Nanobody substitutions against a MoaD/ThiS family protein

The starting design is a 122-residue nanobody modelled with all three CDR loops and part of its framework against the target, a MoaD/ThiS family protein. All structures and binding effects here are computed predictions, not experimental findings.

Target: MRVELFGMARALAGTATVEIRADGALTYAEFVRALADAIPSMVPGVIAPSRDALVEPNLVLLDGRRAPREGERFGDGDRPCVLFLASGG

Starting nanobody: QVQLVETGGGLVQAGGSLRLSCAASGNTFVLIKMGWYRQAPGKQRELVAAISLLGSTKYADSVQGRFTISRDNAKNAVYLQMNSLTPEDTAVYFCNAKKRDLDNPYESYDYWGQGTQVTVSS

Predicted starting complex, target first:
Amino acid sequence: MRVELFGMARALAGTATVEIRADGALTYAEFVRALADAIPSMVPGVIAPSRDALVEPNLVLLDGRRAPREGERFGDGDRPCVLFLASGG
Amino acid sequence: QVQLVETGGGLVQAGGSLRLSCAASGNTFVLIKMGWYRQAPGKQRELVAAISLLGSTKYADSVQGRFTISRDNAKNAVYLQMNSLTPEDTAVYFCNAKKRDLDNPYESYDYWGQGTQVTVSS
């Protein structure tokens, strides 16, 4: 699964994209775990030590439009990305 | 790079309702905020309502409880339901979208529609 990286995730990964190991579509928790396996340096700054969630304000967006729904499985066709979305005022 | 098209404006009697719609097209990757501003003759443009990518809303005090903003992220569309309209709501209503600068995550760009007239008669 190809993942686009922005903000802190990109800085820690040293690359704009990463290929993570996936056998088909993943849930959010499975995605975060696979990301931690591929890029250990993202723990703990972007990925929580539990390796099943991102640390605010980092989030996953699908097609740059929405966060995954609870329990949703997503793959390459959903254009997953990790980005830093600082809350404003 | 982002085009915004408003629809739903028009003439309505006081106490009536209108629903504004705005669709974004073009380079719409990560529209962090969408919203509605209005400008009456001789006045400054003012925020009416805004909604974030994650669903957080903000309203001007003068419309709180009467107007409801909503967003369809799959369509990159934003809507404004306007109820209990008064002549003071008469203005040109502008759709706004804020796009995140992916290379500088503390910066963003604003895009504006051409505006749609809302006229509330007594």
């Amino acid at each position: 699964m190809r993942v686009e990286l922005f903000g802190m995730a990109r800085a820690l990964a040293g690359t704009a994209t990463v290929e993570i190991r996936a056998d088909g579509a993943l849930t959010y928790a499975e995605f975060v775990r696979a990301l931690a396996d591929a890029i250990p340096s993202m723990v703990p700054g972007v990925i929580a030590p539990s390796r099943d969630a991102l640390v605010e304000p980092n989030l996953v967006l699908l097609d740059g439009r929405r966060a995954p729904r609870e329990g949703e499985r997503f793959g390459d066709g959903d254009r997953p990305c990790v980005l830093f979305l600082a809350s404003g005022g | 790079q982002v085009q915004l098209v408003e629809t739903g404006g028009g003439l309505v009697q006081a106490g009536g309702s209108l629903r504004l719609s705005c669709a974004a097209s073009g380079n719409t990757f990560v529209l962090i905020k969408m919203g509605w501003y209005r400008q009456a003759p001789g006045k400054q443009r003012e925020l009416v309502a805004a909604i974030s990518l994650l669903g957080s809303t903000k309203y001007a005090d003068s419309v709180q409880g009467r107007f409801t903003i909503s967003r369809d992220n799959a369509k990159n569309a934003v809507y404004l339901q306007m109820n209990s309209l008064t002549p003071e709501d008469t203005a040109v209503y502008f759709c706004n979208a804020k796009k995140r600068d992916l290379d500088n995550p503390y910066e963003s760009y604003d895009y504006w529609g051409q505006g749609t007239q809302v006229t509330v008669s007594s």

Numbering runs sequentially along each chain, without an antibody scheme. CDR1 lies over the target's Phe6, Leu61 and Gly64, while CDR2 meets its Leu59 and Leu61. CDR3 reaches target Phe6, Arg10, Phe84 and Ala86, and the framework hydrogen-bonds to target Arg65. Substitutions are always in the binder, and each mutant is built on and compared with the current lead, initially this design.

1. In CDR3, Arg100 grazes target Phe84, Leu85 and Ala86, and Leu102 contacts target Phe6. Do Arg100→Gln and Leu102→Met strengthen predicted binding?

Result: Yes, greatly, and this mutant becomes the lead. Gln100 hydrogen-bonds to the backbone of target Phe84 and Ala86, while Met102 touches both Phe6 and Leu83. An amide suits exposed backbone and flexible methionine suits a hydrophobic patch, though their shares of the gain cannot be separated.

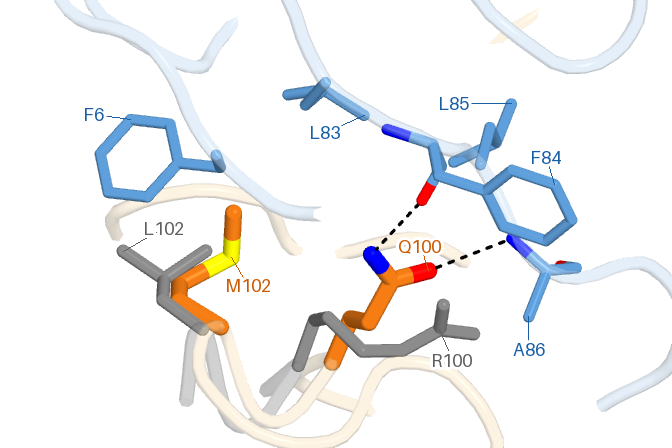
Arg100→Gln and Leu102→Met by target Phe6, Leu83, Phe84 and Ala86, with old side chains gray, new ones orange and target residues blue. The close-ups each come from a single predicted structure, whose polar contacts are dashed; the text counts only contacts that most of the models share.

2. Phe29 in CDR1 rests against target Phe6, Asp63, Gly64 and Arg79, and Tyr106 in CDR3 against target Phe84 and Ala86. Is Phe29→Ser with Tyr106→Trp a gain or a loss?

Result: A predicted loss, so the lead stays. Trp106 keeps tyrosine's partners, but Ser29 retains only Gly64, and binder Val30 and Met102 also shed contacts. Removing the phenyl ring is the likelier cause, though it is not isolated.

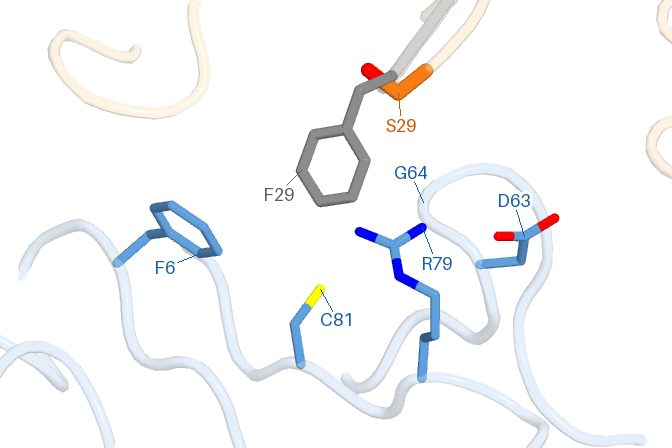
Phe29→Ser beside target Phe6, Asp63, Gly64 and Arg79.

3. Tyr106 lies against target Phe84 and Ala86. Does Tyr106→Asn alone make a better binder?

Result: Yes, the model prefers it, and it becomes the lead. Asn106 has no lasting target contact, but binder Ile32 gains Ala86 and Gln100 gains Leu85, while Val30 loses Leu61 and Pro105 loses Phe84. A smaller residue may let the loops resettle, but the contacts do not clearly explain the gain.

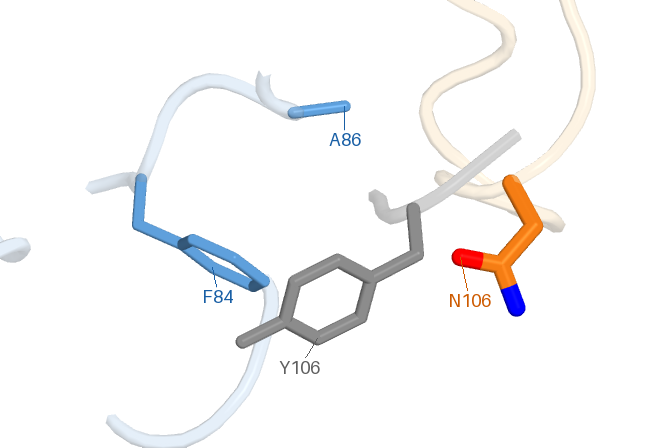
Tyr106→Asn near target Phe84 and Ala86.

4. Val30 in CDR1 touches target Gly64, and their backbones share a hydrogen bond. Good or bad for predicted binding: Val30→Asn?

Result: Very bad, by prediction, and the lead is unchanged. The model cannot place this mutant reliably. A polar amide probably fits poorly beside the target's hydrophobic Leu61 and Leu83.

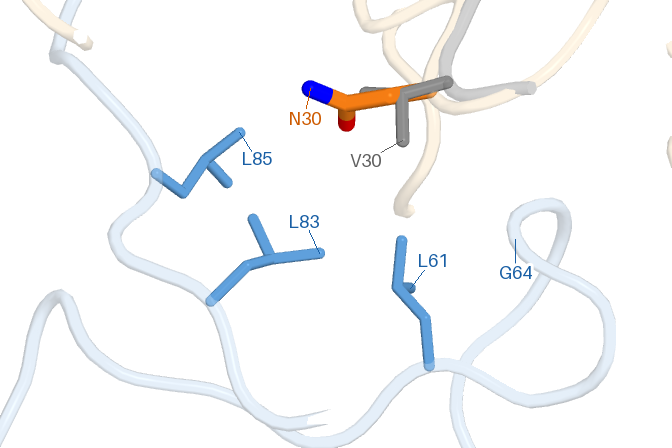
Val30→Asn among target Leu61, Gly64, Leu83 and Leu85.

5. Leu53 in CDR2 sits against target Leu61, on a strand. Is Leu53→Phe predicted to bring stronger binding?

Result: No, predicted binding weakens sharply, and Leu53 stays. No trustworthy binding arrangement emerges. Phenylalanine is also hydrophobic, so its larger, flat ring may be the wrong shape.

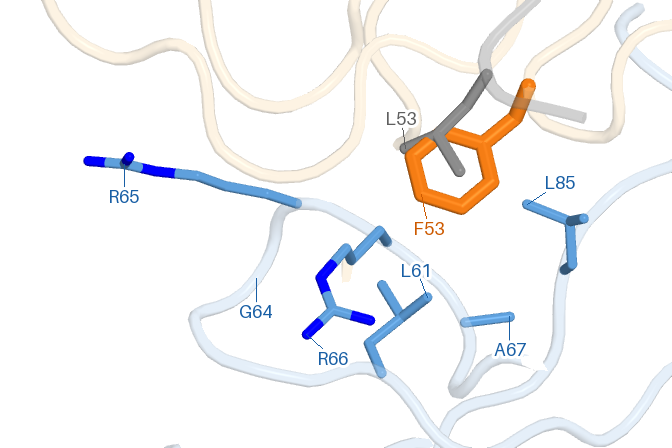
Leu53→Phe near target Leu61, Arg65 and Leu85.

6. In the current lead, Leu54 in CDR2 contacts target Leu85. Would you call Leu54→Arg a gain or a loss?

Result: A predicted gain, giving a new lead. Arg54 keeps Leu85 and reaches target Gly89, with a hydrogen bond between their backbones. Binder Val30 regains Leu61 and Asn73 meets Arg66, although Ile32 and Gln100 lose some contact. Arginine's long stem can stand in for leucine, and its charge may suit nearby target Glu56.

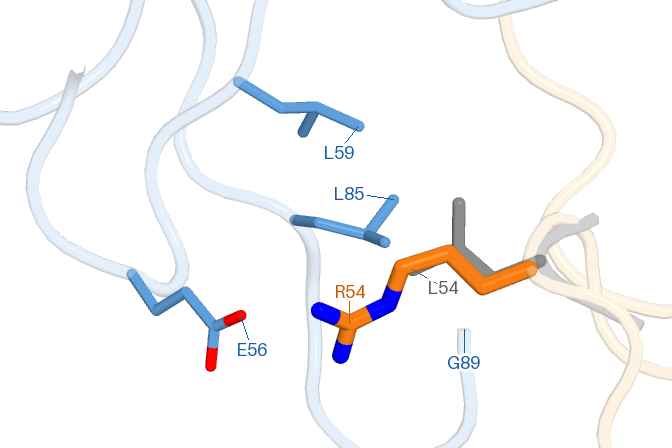
Leu54→Arg with target Glu56, Leu59, Leu85 and Gly89.

7. Leu53 still contacts target Leu61. Is the Leu53→His version a better binder than the current lead?

Result: No, it is predicted to be much poorer and is dropped. Its position on the target is uncertain. A polar ring probably matches neither leucine's shape nor its hydrophobicity.

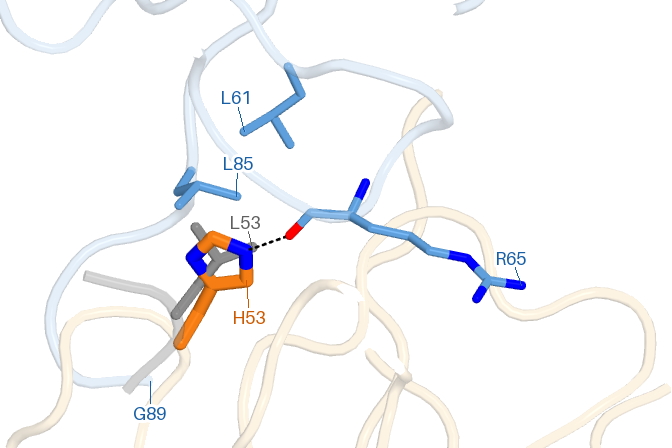
Leu53→His near target Leu61, Arg65, Leu85 and Gly89.

8. At the same contact with target Leu61, is Leu53→Ser good or bad for predicted binding?

Result: Very bad in the model, which again finds no dependable fit, so the lead holds. Serine is small, suggesting that avoiding bulk is not enough and the space needs a hydrophobic filling.

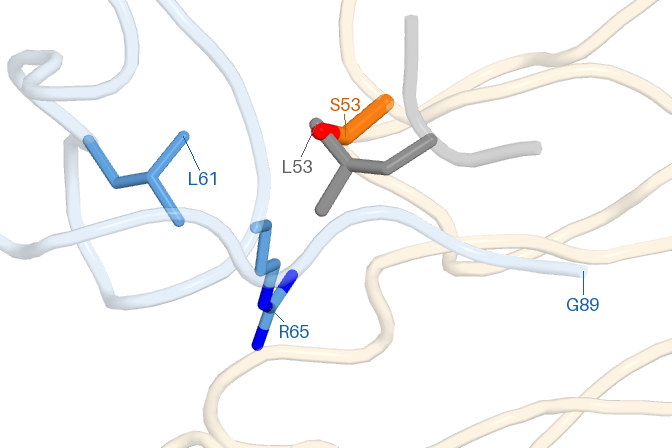
Leu53→Ser near target Leu61, Arg65 and Gly89.

9. Lys33, by CDR1, brushes target Gly88, and Pro105 in CDR3 brushes target Ala86. Do Lys33→Thr and Pro105→Trp strengthen modelled binding?

Result: No, predicted binding roughly matches the current lead, which is kept. Thr33 hydrogen-bonds to the Gly88 backbone, Trp105 contacts target Gly7, Met8 and Phe84, and binder Val30 gains Leu83. The contacts do not explain why these additions bring no benefit.

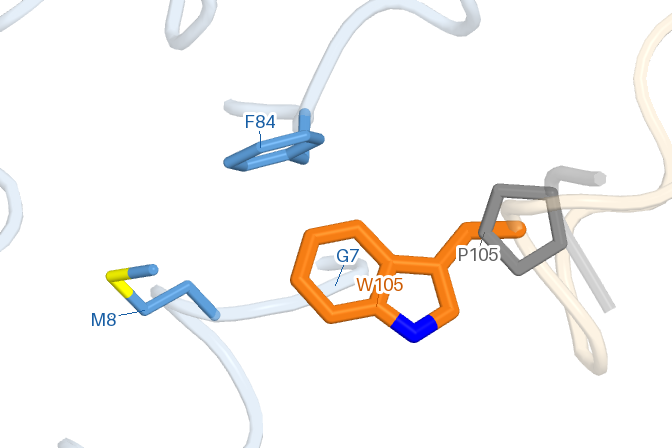
Pro105→Trp against target Gly7, Met8 and Phe84.

10. In CDR1, Thr28 lightly touches target Gly64 and Arg65, and Leu31 just reaches Gly64. Is Thr28→Arg with Leu31→Ile a gain or a loss?

Result: A large predicted loss, and neither is kept. Neither new residue holds a target contact, and binder Phe29 loses Phe6, Asp63 and Gly64. One or both substitutions may displace CDR1, which a salt bridge from binder Asp103 to target Arg10 does not offset.

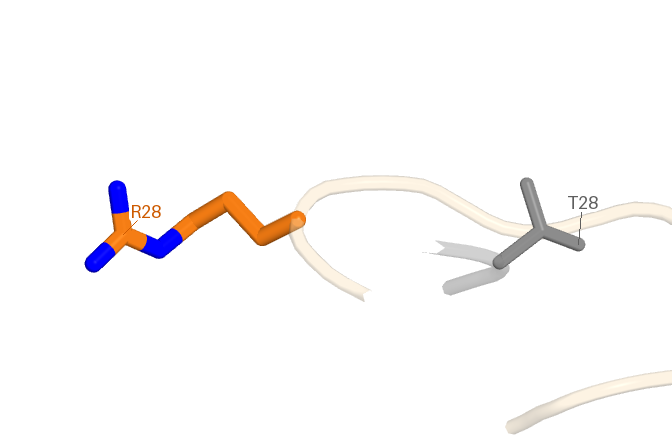
Thr28→Arg, with the old binder laid onto the new pose and no target residue close enough to draw.

11. Arg54 contacts target Leu85 and Gly89, bonding to the latter through its backbone. Does Arg54→Asp make a better binder?

Result: No, a far poorer one is predicted, so Arg54 stays. Asp54 makes no persistent contact, and binder Ser52 loses its hydrogen bond and packing with Gly89. Aspartate is short and may be repelled by target Glu56.

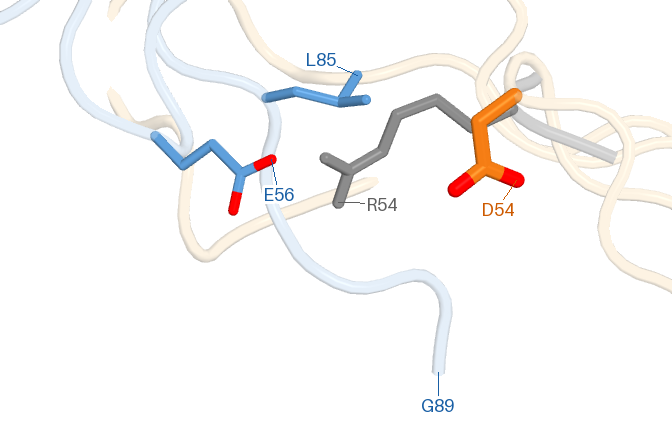
Arg54→Asp near target Glu56, Leu85 and Gly89.

12. Phe29 contacts target Phe6, Asp63, Gly64 and Arg79, while Leu53 contacts target Leu61. Good or bad: Phe29→Leu with Leu53→Asp?

Result: Very bad, as computed, and the lead stands. The mutant cannot be positioned with confidence. A charge against Leu61 could suffice, given the other replacements of Leu53, so Leu29 cannot be judged separately.

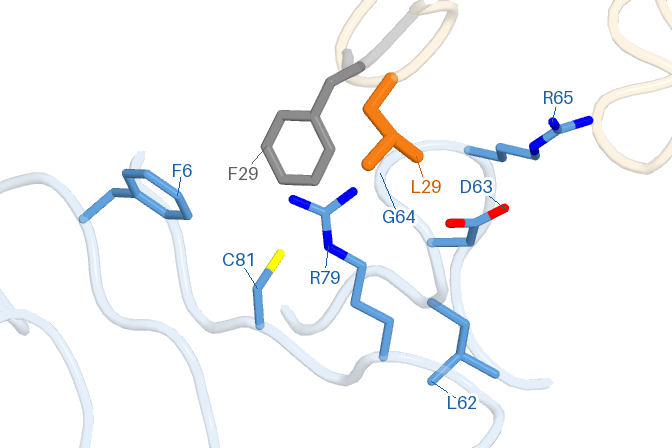
Phe29→Leu, laid onto the earlier design's pose, near target Phe6, Asp63, Gly64 and Arg79.

13. Gln100 hydrogen-bonds to the backbone of target Phe84 and Ala86 and rests against Ala86. Does Gln100→Val strengthen computed binding?

Result: No, predicted binding falls steeply, and Gln100 stays. Val100 has no stable target contact, and binder Val30 loses Leu61. Valine's short, nonpolar side chain cannot make those hydrogen bonds, which supports a real role for the amide.

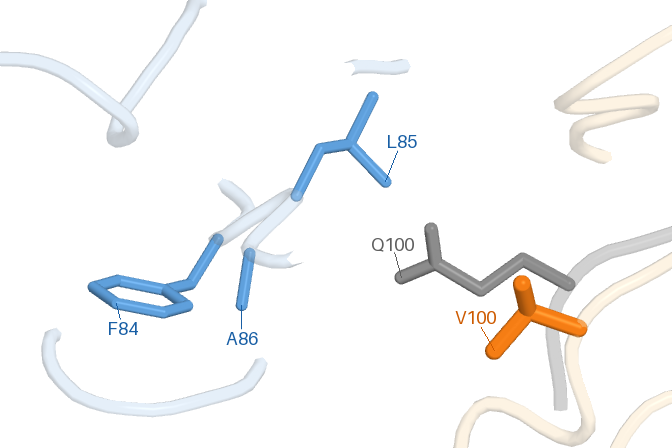
Gln100→Val beside target Phe84, Leu85 and Ala86.

14. Phe29 lies against target Phe6, Asp63, Gly64 and Arg79, and Arg54 against target Leu85 and Gly89. Is Phe29→Glu with Arg54→Thr a gain or a loss?

Result: A heavy predicted loss, leaving the lead in place. Glu29 keeps only Gly64, and Thr54 merely skims Leu59 and Leu85. Binder Ser52 and Asn73 lose their hydrogen bonds to Gly89 and Arg65. Either substitution could be responsible.

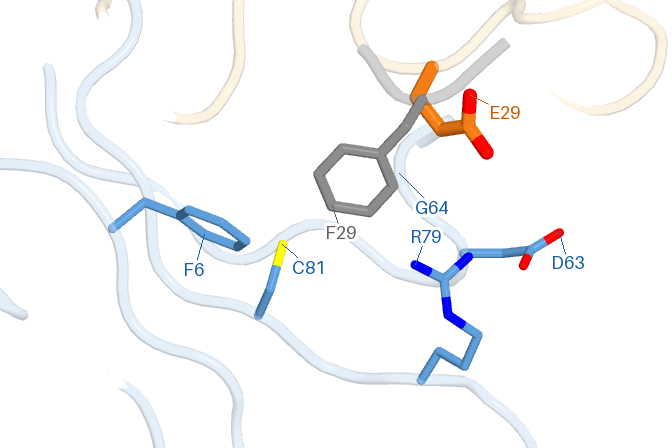
Phe29→Glu beside target Phe6, Asp63, Gly64 and Arg79.

15. Ile32 in CDR1 has only glancing contact with target Leu85, Ala86, Gly88 and Gly89. Is the Ile32→Gly version a better binder?

Result: No, it is modelled as much poorer and is discarded. Gly32 makes no regular contact, while binder Arg54 loses Leu85, Gln100 loses its packing against Ala86, and Asn73 loses its bond to Arg65. Isoleucine may brace its neighbours, whereas glycine may loosen the loop.

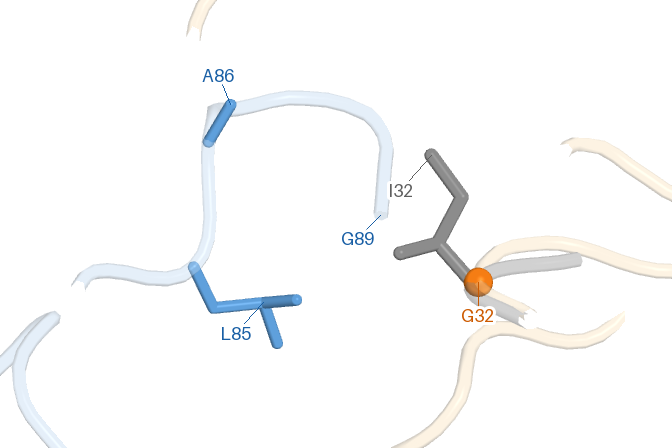
Ile32→Gly near target Leu85, Ala86 and Gly89.

16. Phe29 contacts target Phe6, Asp63, Gly64 and Arg79, and Ile32 grazes the target's tail from Leu85 onward. Good or bad: Phe29→Ser with Ile32→Tyr?

Result: Very bad, by prediction, so the lead remains. Ser29 hardly reaches Gly64, and Tyr32 meets Leu85 while binder Arg54 loses it. The missing phenyl ring and crowding by tyrosine are both plausible causes.

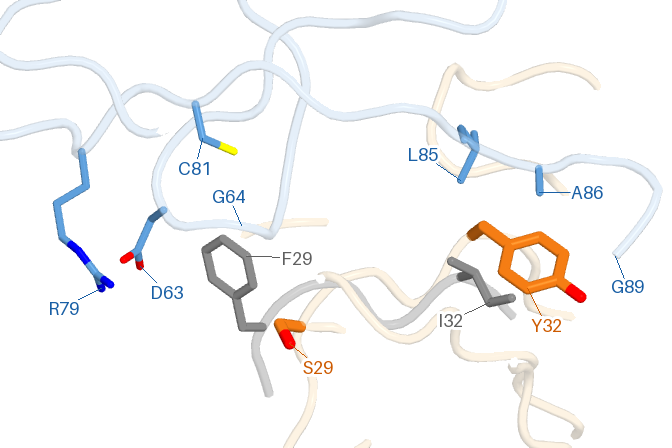
Phe29→Ser and Ile32→Tyr with target Asp63, Gly64, Arg79, Leu85 and Ala86.

17. Arg54 touches target Leu85 and both touches and hydrogen-bonds to Gly89. Is Arg54→Gln predicted to bring stronger binding?

Result: No, predicted binding is far weaker, and Arg54 is retained. Gln54 keeps Leu85, but both it and binder Ser52 lose Gly89. Arginine's length or positive charge seems to hold the target's tail in place, even though its hydrogen bond uses the backbone.

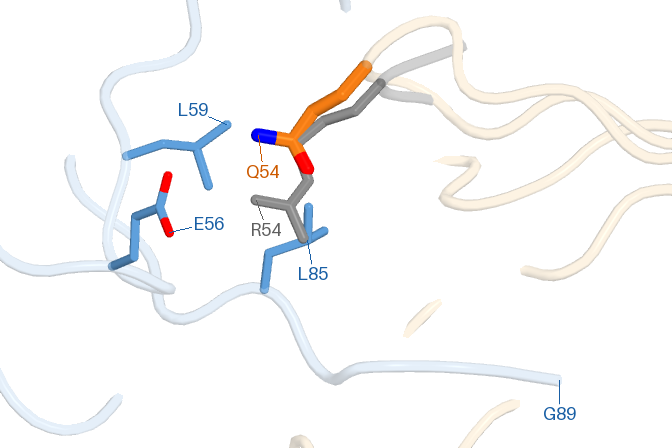
Arg54→Gln near target Glu56, Leu59, Leu85 and Gly89.

The best design overall is mutant 6, carrying Leu54→Arg, Arg100→Gln, Leu102→Met and Tyr106→Asn. It is predicted to bind far better than the start, with moderate confidence in the modelled interface.

Final nanobody: QVQLVETGGGLVQAGGSLRLSCAASGNTFVLIKMGWYRQAPGKQRELVAAISLRGSTKYADSVQGRFTISRDNAKNAVYLQMNSLTPEDTAVYFCNAKKQDMDNPNESYDYWGQGTQVTVSS

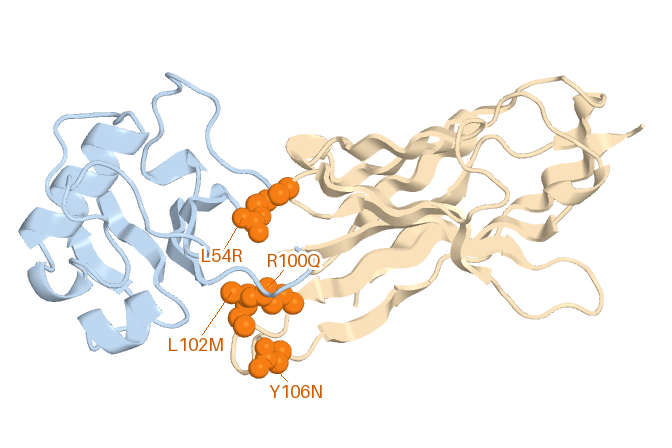
The final complex, with the target pale blue, the binder pale orange and side chains that differ from the start as orange spheres.

Against this target, the predictions favor hydrophobic side chains of particular shapes: leucine at binder position 53 and valine at 30, both against target Leu61. Phe29 and Met102 cover target Phe6, although these positions were only changed in pairs. The target's tail is best met by glutamine at 100, bonding to the Phe84 and Ala86 backbone, and arginine at 54, holding Gly89 together with Ser52. Ile32 appears to support this region, and asparagine is preferred to tyrosine at 106. Framework Asn73, Ala74 and Asn76 meet target Arg65 but were not varied.

The predictions disfavor rings or polar residues at 53, asparagine at 30, shorter acidic or neutral replacements for Arg54, valine at 100 and glycine at 32. They also caution against disturbing Phe29 and its neighbours, and against assuming that extra contacts mean stronger predicted binding.